# Substitutions in an antibody against a sigma-70 region 2 protein

A tryptophan lies beside a phenylalanine and a tyrosine on this target's helical face, forming an aromatic patch bordered by charged side chains. The target is an RNA polymerase sigma-70 region 2 domain-containing protein from Planococcaceae, and the binder is an antibody Fv. All structures and binding outcomes here come from computation, not measurement.

Target sequence: MRADERLIKALLQRDKKAFEELYDRYHLLLWKIVAEAEADHRICEQLVTQVFKQVWQKPHEFMGDKRLALLLIECCRAKMKERPRPRAICLNSIEPQVCCG

Starting design: VH: QVQLVQSGAEVKKPGSSVKVSCKASGGTFELSIISWVRQAPGQGLEYLGEVLPMIDDINYNKKFKGRVTITADKSTSTAYMELSSLRSEDTAVYYCARRRLLGIRPLRNADYWGQGTMVTVSS VL: DVVMTQSPLSLPVTLGQPASISCRSSQSLLSSFGNTYLNWFQQRPGQSPRRLIYKVSNRASGVPDRFSGSGSGTDFTLKISRVEAEDVGVYYCMQDLRVPSTFGQGTKLEIK

Computed backbone of the complex, before any changes:
Amino acid sequence: MRADERLIKALLQRDKKAFEELYDRYHLLLWKIVAEAEADHRICEQLVTQVFKQVWQKPHEFMGDKRLALLLIECCRAKMKERPRPRAICLNSIEPQVCCG
Amino acid sequence: QVQLVQSGAEVKKPGSSVKVSCKASGGTFELSIISWVRQAPGQGLEYLGEVLPMIDDINYNKKFKGRVTITADKSTSTAYMELSSLRSEDTAVYYCARRRLLGIRPLRNADYWGQGTMVTVSS
Amino acid sequence: DVVMTQSPLSLPVTLGQPASISCRSSQSLLSSFGNTYLNWFQQRPGQSPRRLIYKVSNRASGVPDRFSGSGSGTDFTLKISRVEAEDVGVYYCMQDLRVPSTFGQGTKLEIK
Repeated sequence: MRADERLIKALLQRDKKAFEELYDRYHLLLWKIVAEAEADHRICEQLVTQVFKQVWQKPHEFMGDKRLALLLIECCRAKMKERPRPRAICLNSIEPQVCCG
Repeated sequence: QVQLVQSGAEVKKPGSSVKVSCKASGGTFELSIISWVRQAPGQGLEYLGEVLPMIDDINYNKKFKGRVTITADKSTSTAYMELSSLRSEDTAVYYCARRRLLGIRPLRNADYWGQGTMVTVSS
Repeated sequence: DVVMTQSPLSLPVTLGQPASISCRSSQSLLSSFGNTYLNWFQQRPGQSPRRLIYKVSNRASGVPDRFSGSGSGTDFTLKISRVEAEDVGVYYCMQDLRVPSTFGQGTKLEIK
């Protein structure tokens, strides 16, 4: 059983340590994705937060044949589509610059 | 800068309650775990519980049998710990600690601790 | 609850010499995800504690590289390669795999 499968199965049992481990593994990946399209740091944090809230609330949606990273990215992109397009400013995905705190 | 500022020292009588606040500044409060730890004079550290505001989840040390209540107010970025039915052995410095922030820079692995709140329980 | 046992409880050390603190847990701290949840904290006189080491061997941000952690399962060690005056204080191991998180009794490090 893959480590990611064990994480999601533990979340089905409401294991908070598994949630912390999932966050540690994937928050930077999701941050990079949202920061490429969104300059507002506050919106970036909201989007990443919404993905992890959904994993906690509905962990069964993150099980299956797809790799967990791909399921997280799909969730992330869906949440980005639900929001207005960000302002056109410097798109520096390595270091987001214009985000509000 | 990330800072945790706790409410001031308190002197309480046995049987009463105390509520200690922990105001967080810097970073995003919702993305933190706020833990409560106490230290009796000359003694070691003891975990009381913690809150993760992102998912509204709270863990308690069952040693305290429901005497501890931990809450978080996202609108003021403040966590609270209330200890009821106080006893003399509850005399201690009470700390809040914040770990694991989502942020722009890799300060994510730093722990930040409040200054401590002395609670003295005496008749 | 997981019991954390430190030794020694008092550790006088000559300045510039190495120091070593042992910690043993009553249960394995290895999670089913492959991480081991053993931490080390330092508390200088009159100050709040600070994390030195997380997950056995990872130094927290701003911690000097003279601090190192090792161990596995139930047996862990904190080492200071060359003790400095600022290292005086009490050191605690802590597990946060199982609720409640629990600390060792503390090891008081003093300069001889």

Binder residues carry H: or L: for the heavy or light chain, and target residues have no prefix. Numbering is sequential along each chain.

At the start, CDR-H2 covers F19 and W56, CDR-H1 meets E45, T49 and K53, and CDR-H3 reaches from E20 to H41. The light chain lies across R6, L7, K17 and E21. Each design is built from and compared with the best so far, the incumbent.

## Design 1

The H:R100→S variant is predicted to keep its affinity. Neither side chain makes a lasting target contact from this CDR-H3 position, so there appears to be little to lose in this pose. The start remains the incumbent.

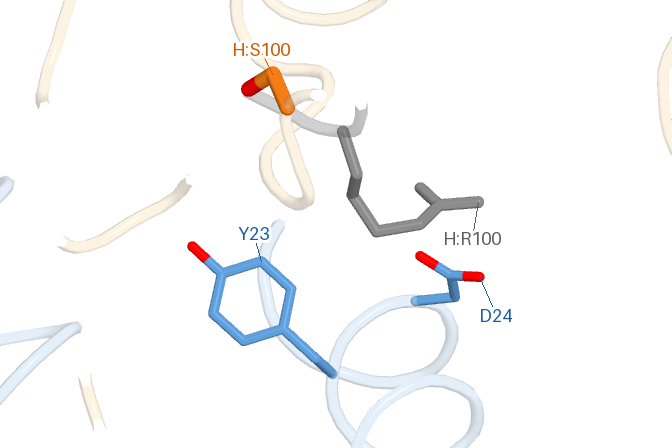
H:R100→S near Y23 and D24, with the old side chain gray, the new one orange and target residues blue. Only one of the repeated predictions is pictured each time, with dashes for its possible hydrogen bonds; the text follows the consensus of the predictions, so the two can differ.

## Design 2

With H:R105→G and L:F33→M applied, modelled binding is maintained. Neither residue at H:105 engages the target. In CDR-L1, methionine keeps the ring's contacts with R6 and L7 and trades A10 and A18 for A3, suggesting that another sizeable hydrophobic group can serve. Neither substitution is kept.

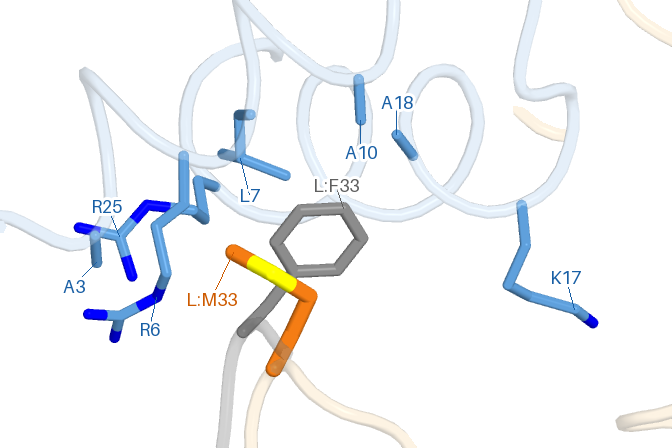
L:F33→M among A3, R6, L7, A10 and A18.

## Design 3

Owing to H:N59→Y and L:D96→W, the predicted complex weakens. H:N59 originally rests against K16, while L:D96 holds K17 through a salt bridge and a backbone hydrogen bond. Tryptophan cannot replace that charge, but the variant has no reliable pose, so the cause stays uncertain. The incumbent stands.

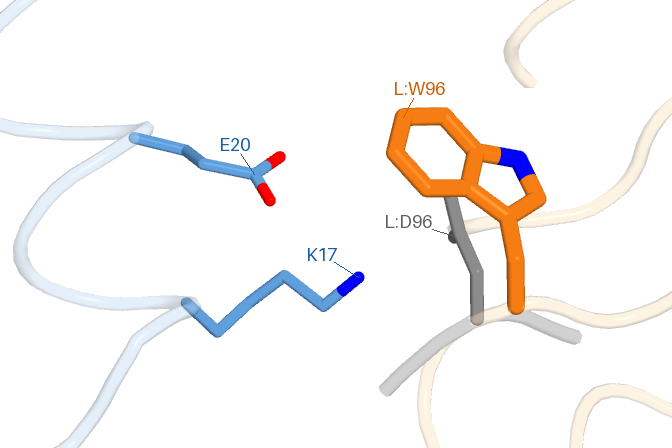
L:D96→W beside K17 and E20.

## Design 4

Calculations indicate that H:I55→D with H:P106→R favors complex formation. In CDR-H2, isoleucine's packing on F19 and W56 gives way to an aspartate that pairs with R14 and hydrogen-bonds to W56, a plausible match for the patch's basic rim. H:106 has no persistent contact before or after.

The pose also shifts, bringing H:L52 onto W56, separating H:E50 from the like-charged E20 and breaking the H:T28 bond to E45. Neither substitution can be credited alone, and both enter the new incumbent.

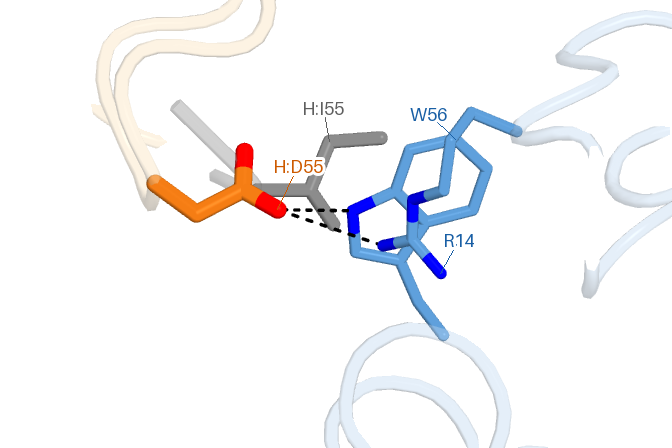
H:I55→D with R14 and W56, the old binder overlaid on the new pose.

## Design 5

The variant with H:R99→L and H:R108→W loses much of its predicted affinity and is dropped. In the incumbent, both CDR-H3 arginines form salt bridges with E20, and H:R108 also reaches D24. Neither replacement holds the target, and the pose moves. Losing these charge pairs probably outweighs relieving the repulsion between H:R99 and K17.

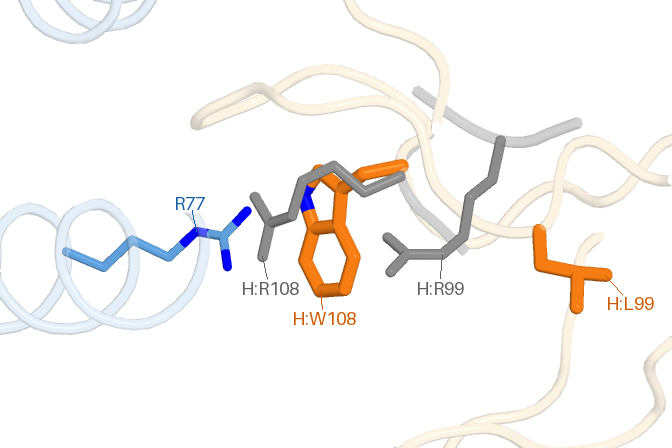
H:R108→W and H:R99→L with R77, the old binder overlaid on the new pose.

## Design 6

With H:E30→W and H:G103→F applied, computed binding is sharply reduced. The first removes the acid that pairs with K53, and the second puts a ring where glycine just grazes Y23. Lost charge and crowding are both plausible, but no dependable pose emerges to distinguish them. Both are discarded.

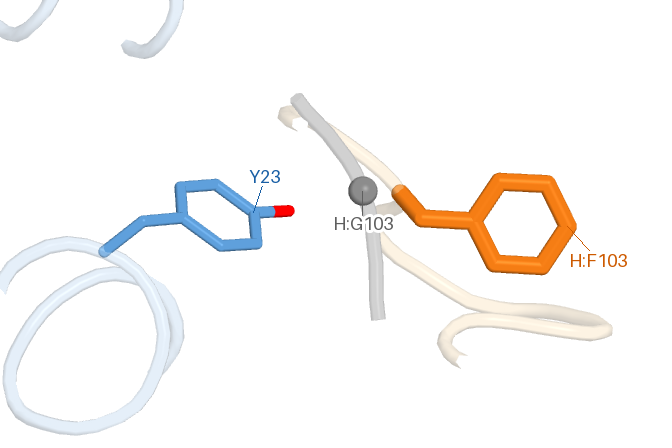
H:G103→F next to Y23.

## Design 7

Owing to H:L102→G, the modelled complex strengthens. This CDR-H3 leucine lies against F19, Y23, T49 and F52, whereas glycine only brushes Y23 and H27. However, H:L31 now leaves K53 for F19 and T49, and H:T28 regains its hydrogen bond to E45, although H:E50 loses a salt bridge with K16. Removing the side chain seems to let CDR-H1 settle onto the aromatic patch. This design becomes the incumbent.

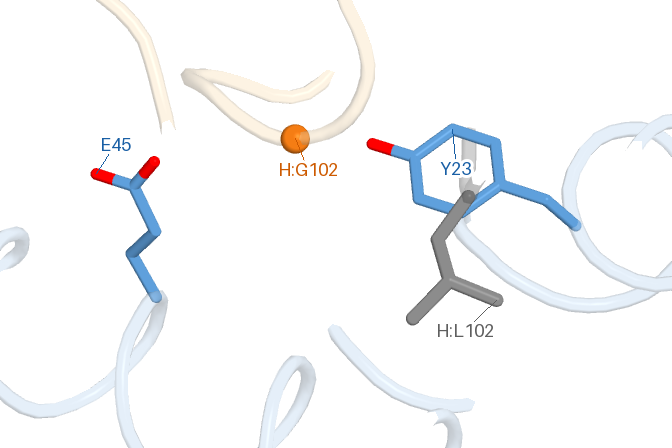
H:L102→G with Y23 and E45, the old binder overlaid on the new pose.

## Design 8

Calculations indicate that H:E30→D with H:D57→E disfavors complex formation. Both conserve charge, and the shorter H:D30 still pairs with K53. The longer H:E57 stays against K16 and W56 but loses the salt bridges to R14 and K16. Side-chain reach may matter, though neither substitution is tested alone. The incumbent is unchanged.

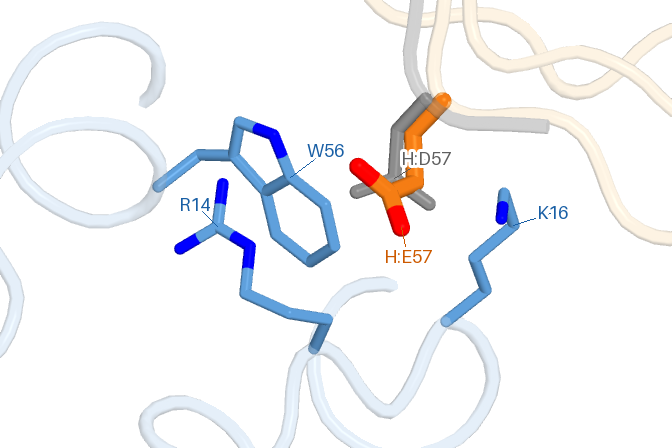
H:D57→E beside R14, K16 and W56.

## Design 9

The variant with H:V51→E and H:R105→W suffers a large loss of predicted affinity and is set aside. H:51 only skims K16 either way, while tryptophan gives up the contact H:R105 now has with W31. These contacts hardly explain so large a loss; a charge at the normally inward-facing H:51 might disturb CDR-H2.

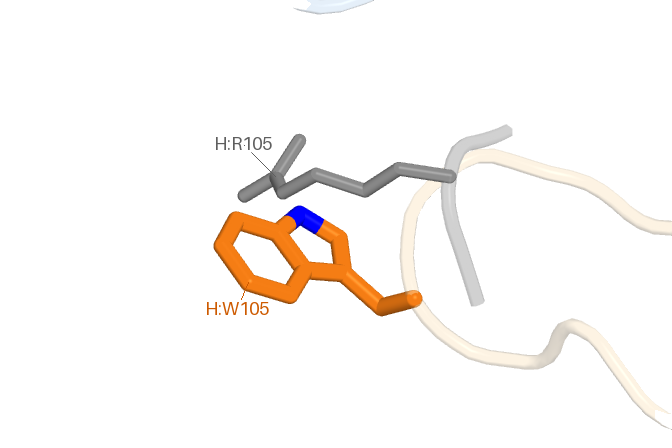
H:R105→W, the old binder overlaid on the new pose, with no target residue near enough to draw.

## Design 10

With L:F33→Q and L:K55→N applied, binding is expected to fall steeply. Phenylalanine spans R6, L7, A10, K17, A18 and E21, but glutamine retains only R6 and L7. In CDR-L2, asparagine scarcely reaches E21, lysine's salt-bridge partner. The light chain thus gives up both nonpolar coverage and a charge pair, and either could be costly. Neither substitution is retained.

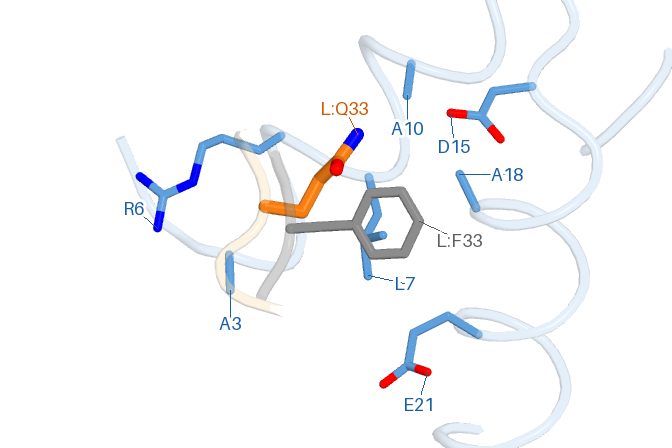
L:F33→Q among R6, L7, A10, A18 and E21.

## Design 11

Owing to H:L52→F and L:Y37→N, the computed complex weakens greatly, so the incumbent stays. Phenylalanine touches K16, F19 and W56 as leucine does, but nearby H:D57 loses its R14 salt bridge and its backbone hydrogen bond to K16. Asparagine largely surrenders tyrosine's packing on K17. Excess bulk in CDR-H2 and too little in CDR-L1 may both contribute.

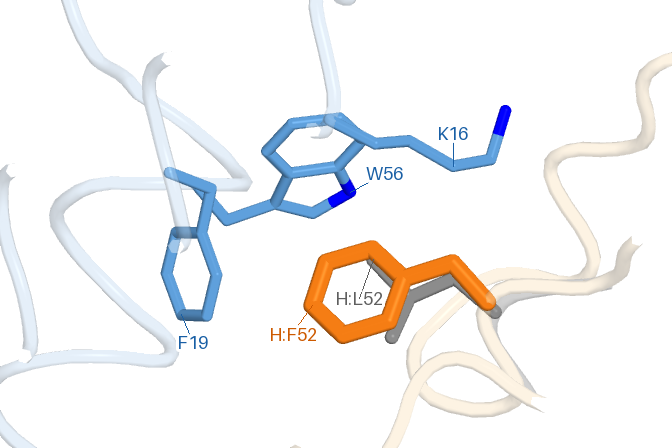
H:L52→F against K16, F19 and W56.

## Design 12

Calculations indicate that H:D55→M with H:D57→F is neutral toward complex formation. Their salt bridges to R14 and K16 disappear, but methionine lies on F19 and W56, with a backbone hydrogen bond to the latter, and phenylalanine covers K16 and W56. H:E50 also pairs with K16 again. These contacts apparently compensate, so the aspartates are replaceable, although the incumbent keeps them.

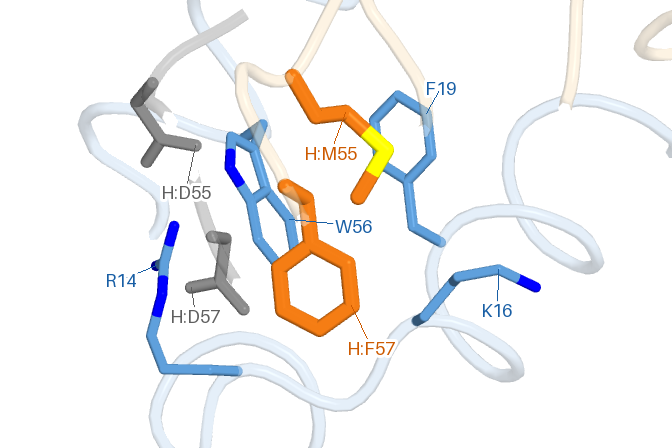
H:D57→F and H:D55→M with R14, K16, F19 and W56.

## Design 13

The H:I104→S variant holds its predicted affinity. Isoleucine in CDR-H3 leans on the target's H41, while serine finds no regular partner. That peripheral contact seems to contribute little, and the incumbent is unchanged.

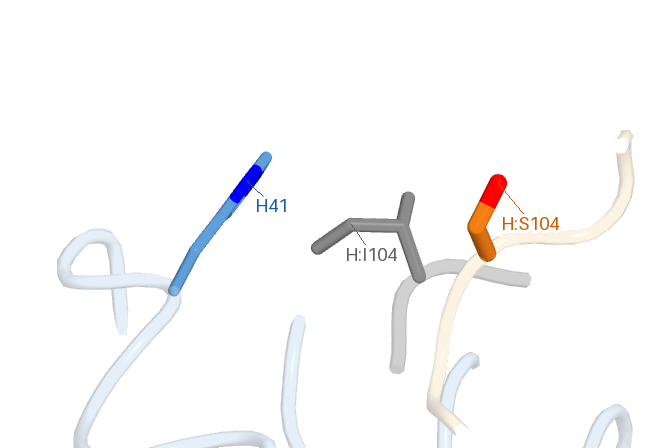
H:I104→S near the target's H41.

## Design 14

With H:I104→S and H:R108→Y applied, modelled binding is maintained. This time H:S104 makes backbone hydrogen bonds with Y23 and H27, and H:L107 settles against H27. Tyrosine loses the H:R108 salt bridge to D24, which is either minor or offset by those gains. Neither substitution goes forward.

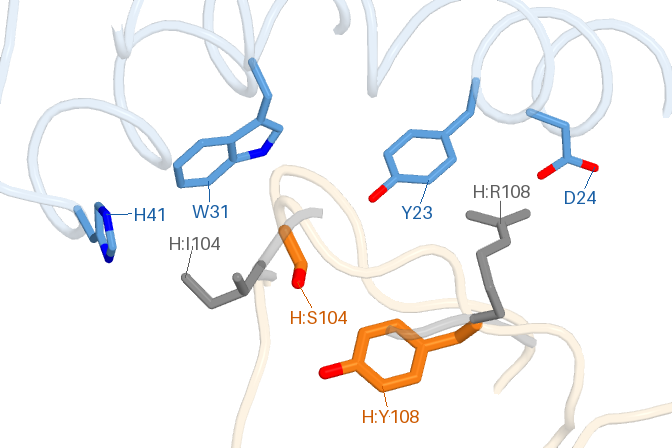
H:I104→S and H:R108→Y with Y23, D24, W31 and H41.

## Design 15

Owing to H:M54→D and H:R105→W, the predicted complex becomes far weaker. Methionine lies across F19, K53 and W56, whereas aspartate merely grazes K53, and H:105 again loses W31. A short acid is probably poor cover for aromatic rings, but H:R105→W also appears in design 9 and may account for some or much of the loss. The incumbent stands.

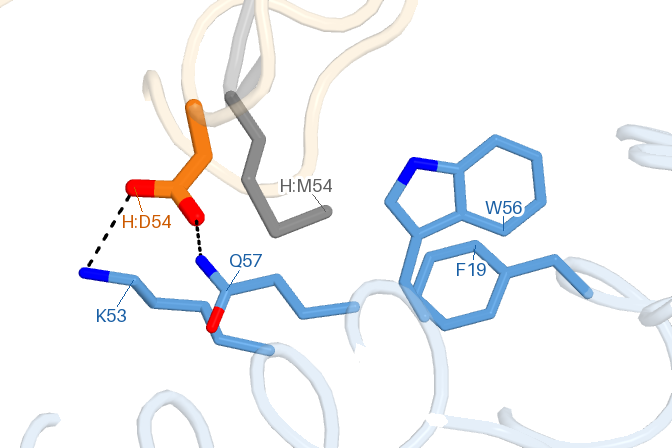
H:M54→D beside F19, K53, W56 and Q57.

## Design 16

Calculations indicate that L:N35→R neither favors nor disfavors the complex. In CDR-L1, a hydrogen bond to E21 becomes a salt bridge with added packing. However, arginine also approaches the positive R25, and H:D57 loses its pairing with R14. The effects may cancel, and the substitution is not kept.

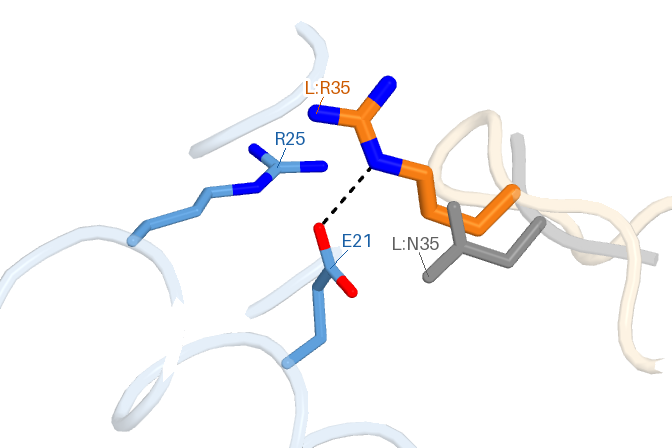
L:N35→R near E21 and R25.

## Design 17

The H:M54→W variant loses a great deal of computed affinity and is discarded. Tryptophan retains methionine's contacts with F19, K53 and W56 and adds Q57, while H:L52 comes off K16. The contacts alone do not explain the size of the loss. A rigid indole may fit poorly where flexible methionine can follow the surface.

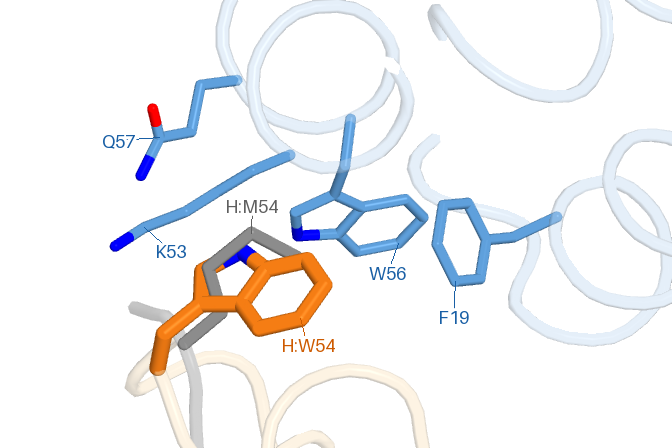
H:M54→W against F19, K53, W56 and Q57.

## Design 18

With H:T28→N and H:L101→Y applied, predicted binding is enhanced. Asparagine moves the CDR-H1 hydrogen bond from E45 to T49. Tyrosine gives up leucine's contact with Y23 and finds no stable replacement, but elsewhere in CDR-H3, H:I104 meets E45, H:R105 hydrogen-bonds to H41 and H:L107 rests on D24. The benefit may come partly from this loop adjustment, though the substitutions cannot be separated. Both are carried forward.

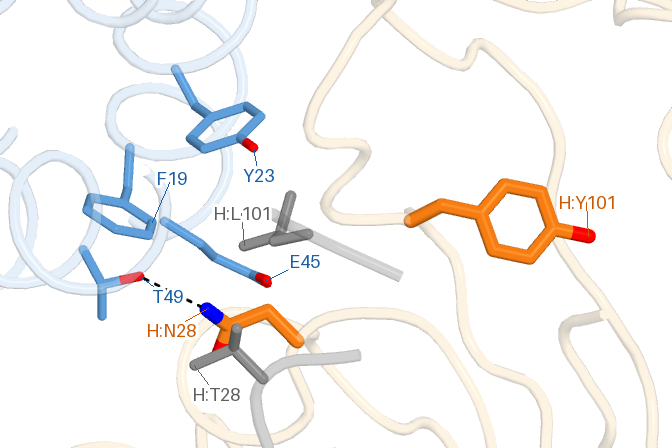
H:T28→N and H:L101→Y with F19, Y23, E45 and T49.

## What this target wants from a binder

Design 18 is the best overall, with a confidently modelled interface and predicted binding far better than the start. It carries H:T28→N, H:I55→D, H:L101→Y, H:L102→G and H:P106→R.

Final design: VH: QVQLVQSGAEVKKPGSSVKVSCKASGGNFELSIISWVRQAPGQGLEYLGEVLPMDDDINYNKKFKGRVTITADKSTSTAYMELSSLRSEDTAVYYCARRRYGGIRRLRNADYWGQGTMVTVSS VL: DVVMTQSPLSLPVTLGQPASISCRSSQSLLSSFGNTYLNWFQQRPGQSPRRLIYKVSNRASGVPDRFSGSGSGTDFTLKISRVEAEDVGVYYCMQDLRVPSTFGQGTKLEIK

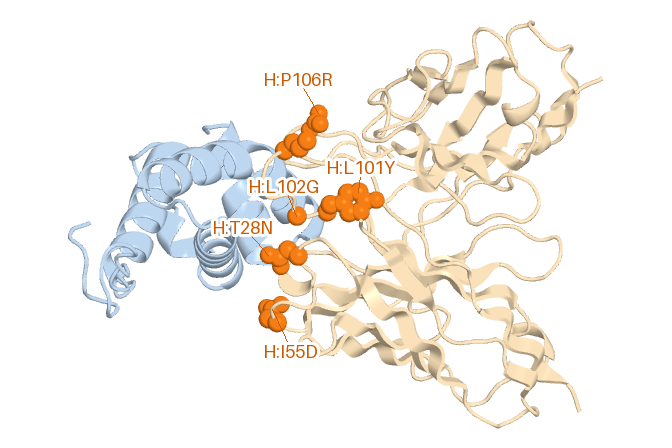
The final complex, with the target pale blue, the binder pale orange and side chains that differ from the start as orange spheres.

The predictions favor medium-sized aliphatic side chains over the aromatic patch around F19 and W56, supplied by H:L31, H:L52 and H:M54, with glycine at H:102 apparently leaving them room. At the basic rim, aspartates at H:55 and H:57 engage R14 and K16, though a methionine and phenylalanine pair does about as well.

Around this center, the favored designs match charges: H:E30 with K53, L:D96 with K17, H:R99 with E20 and L:K55 with E21. H:R100, dispensable in the starting pose, pairs with D24 in the final one. These designs also keep a hydrophobic group at L:33, tyrosine at L:37 against K17 and a small hydrogen-bonding residue at H:28, while H:104 and L:35 tolerate change.

The clearest thing to avoid is tryptophan at H:54. Paired substitutions also argue, less directly, against acids at H:51 or H:54, aromatic bulk at H:52, H:103 or H:105, polar replacements for the CDR-L1 rings, and stripping the charges that face K17, E20, E21 and K53. Overall, the predictions favor side chains that let neighboring loops fit the target together, even when a residue gives up contacts of its own.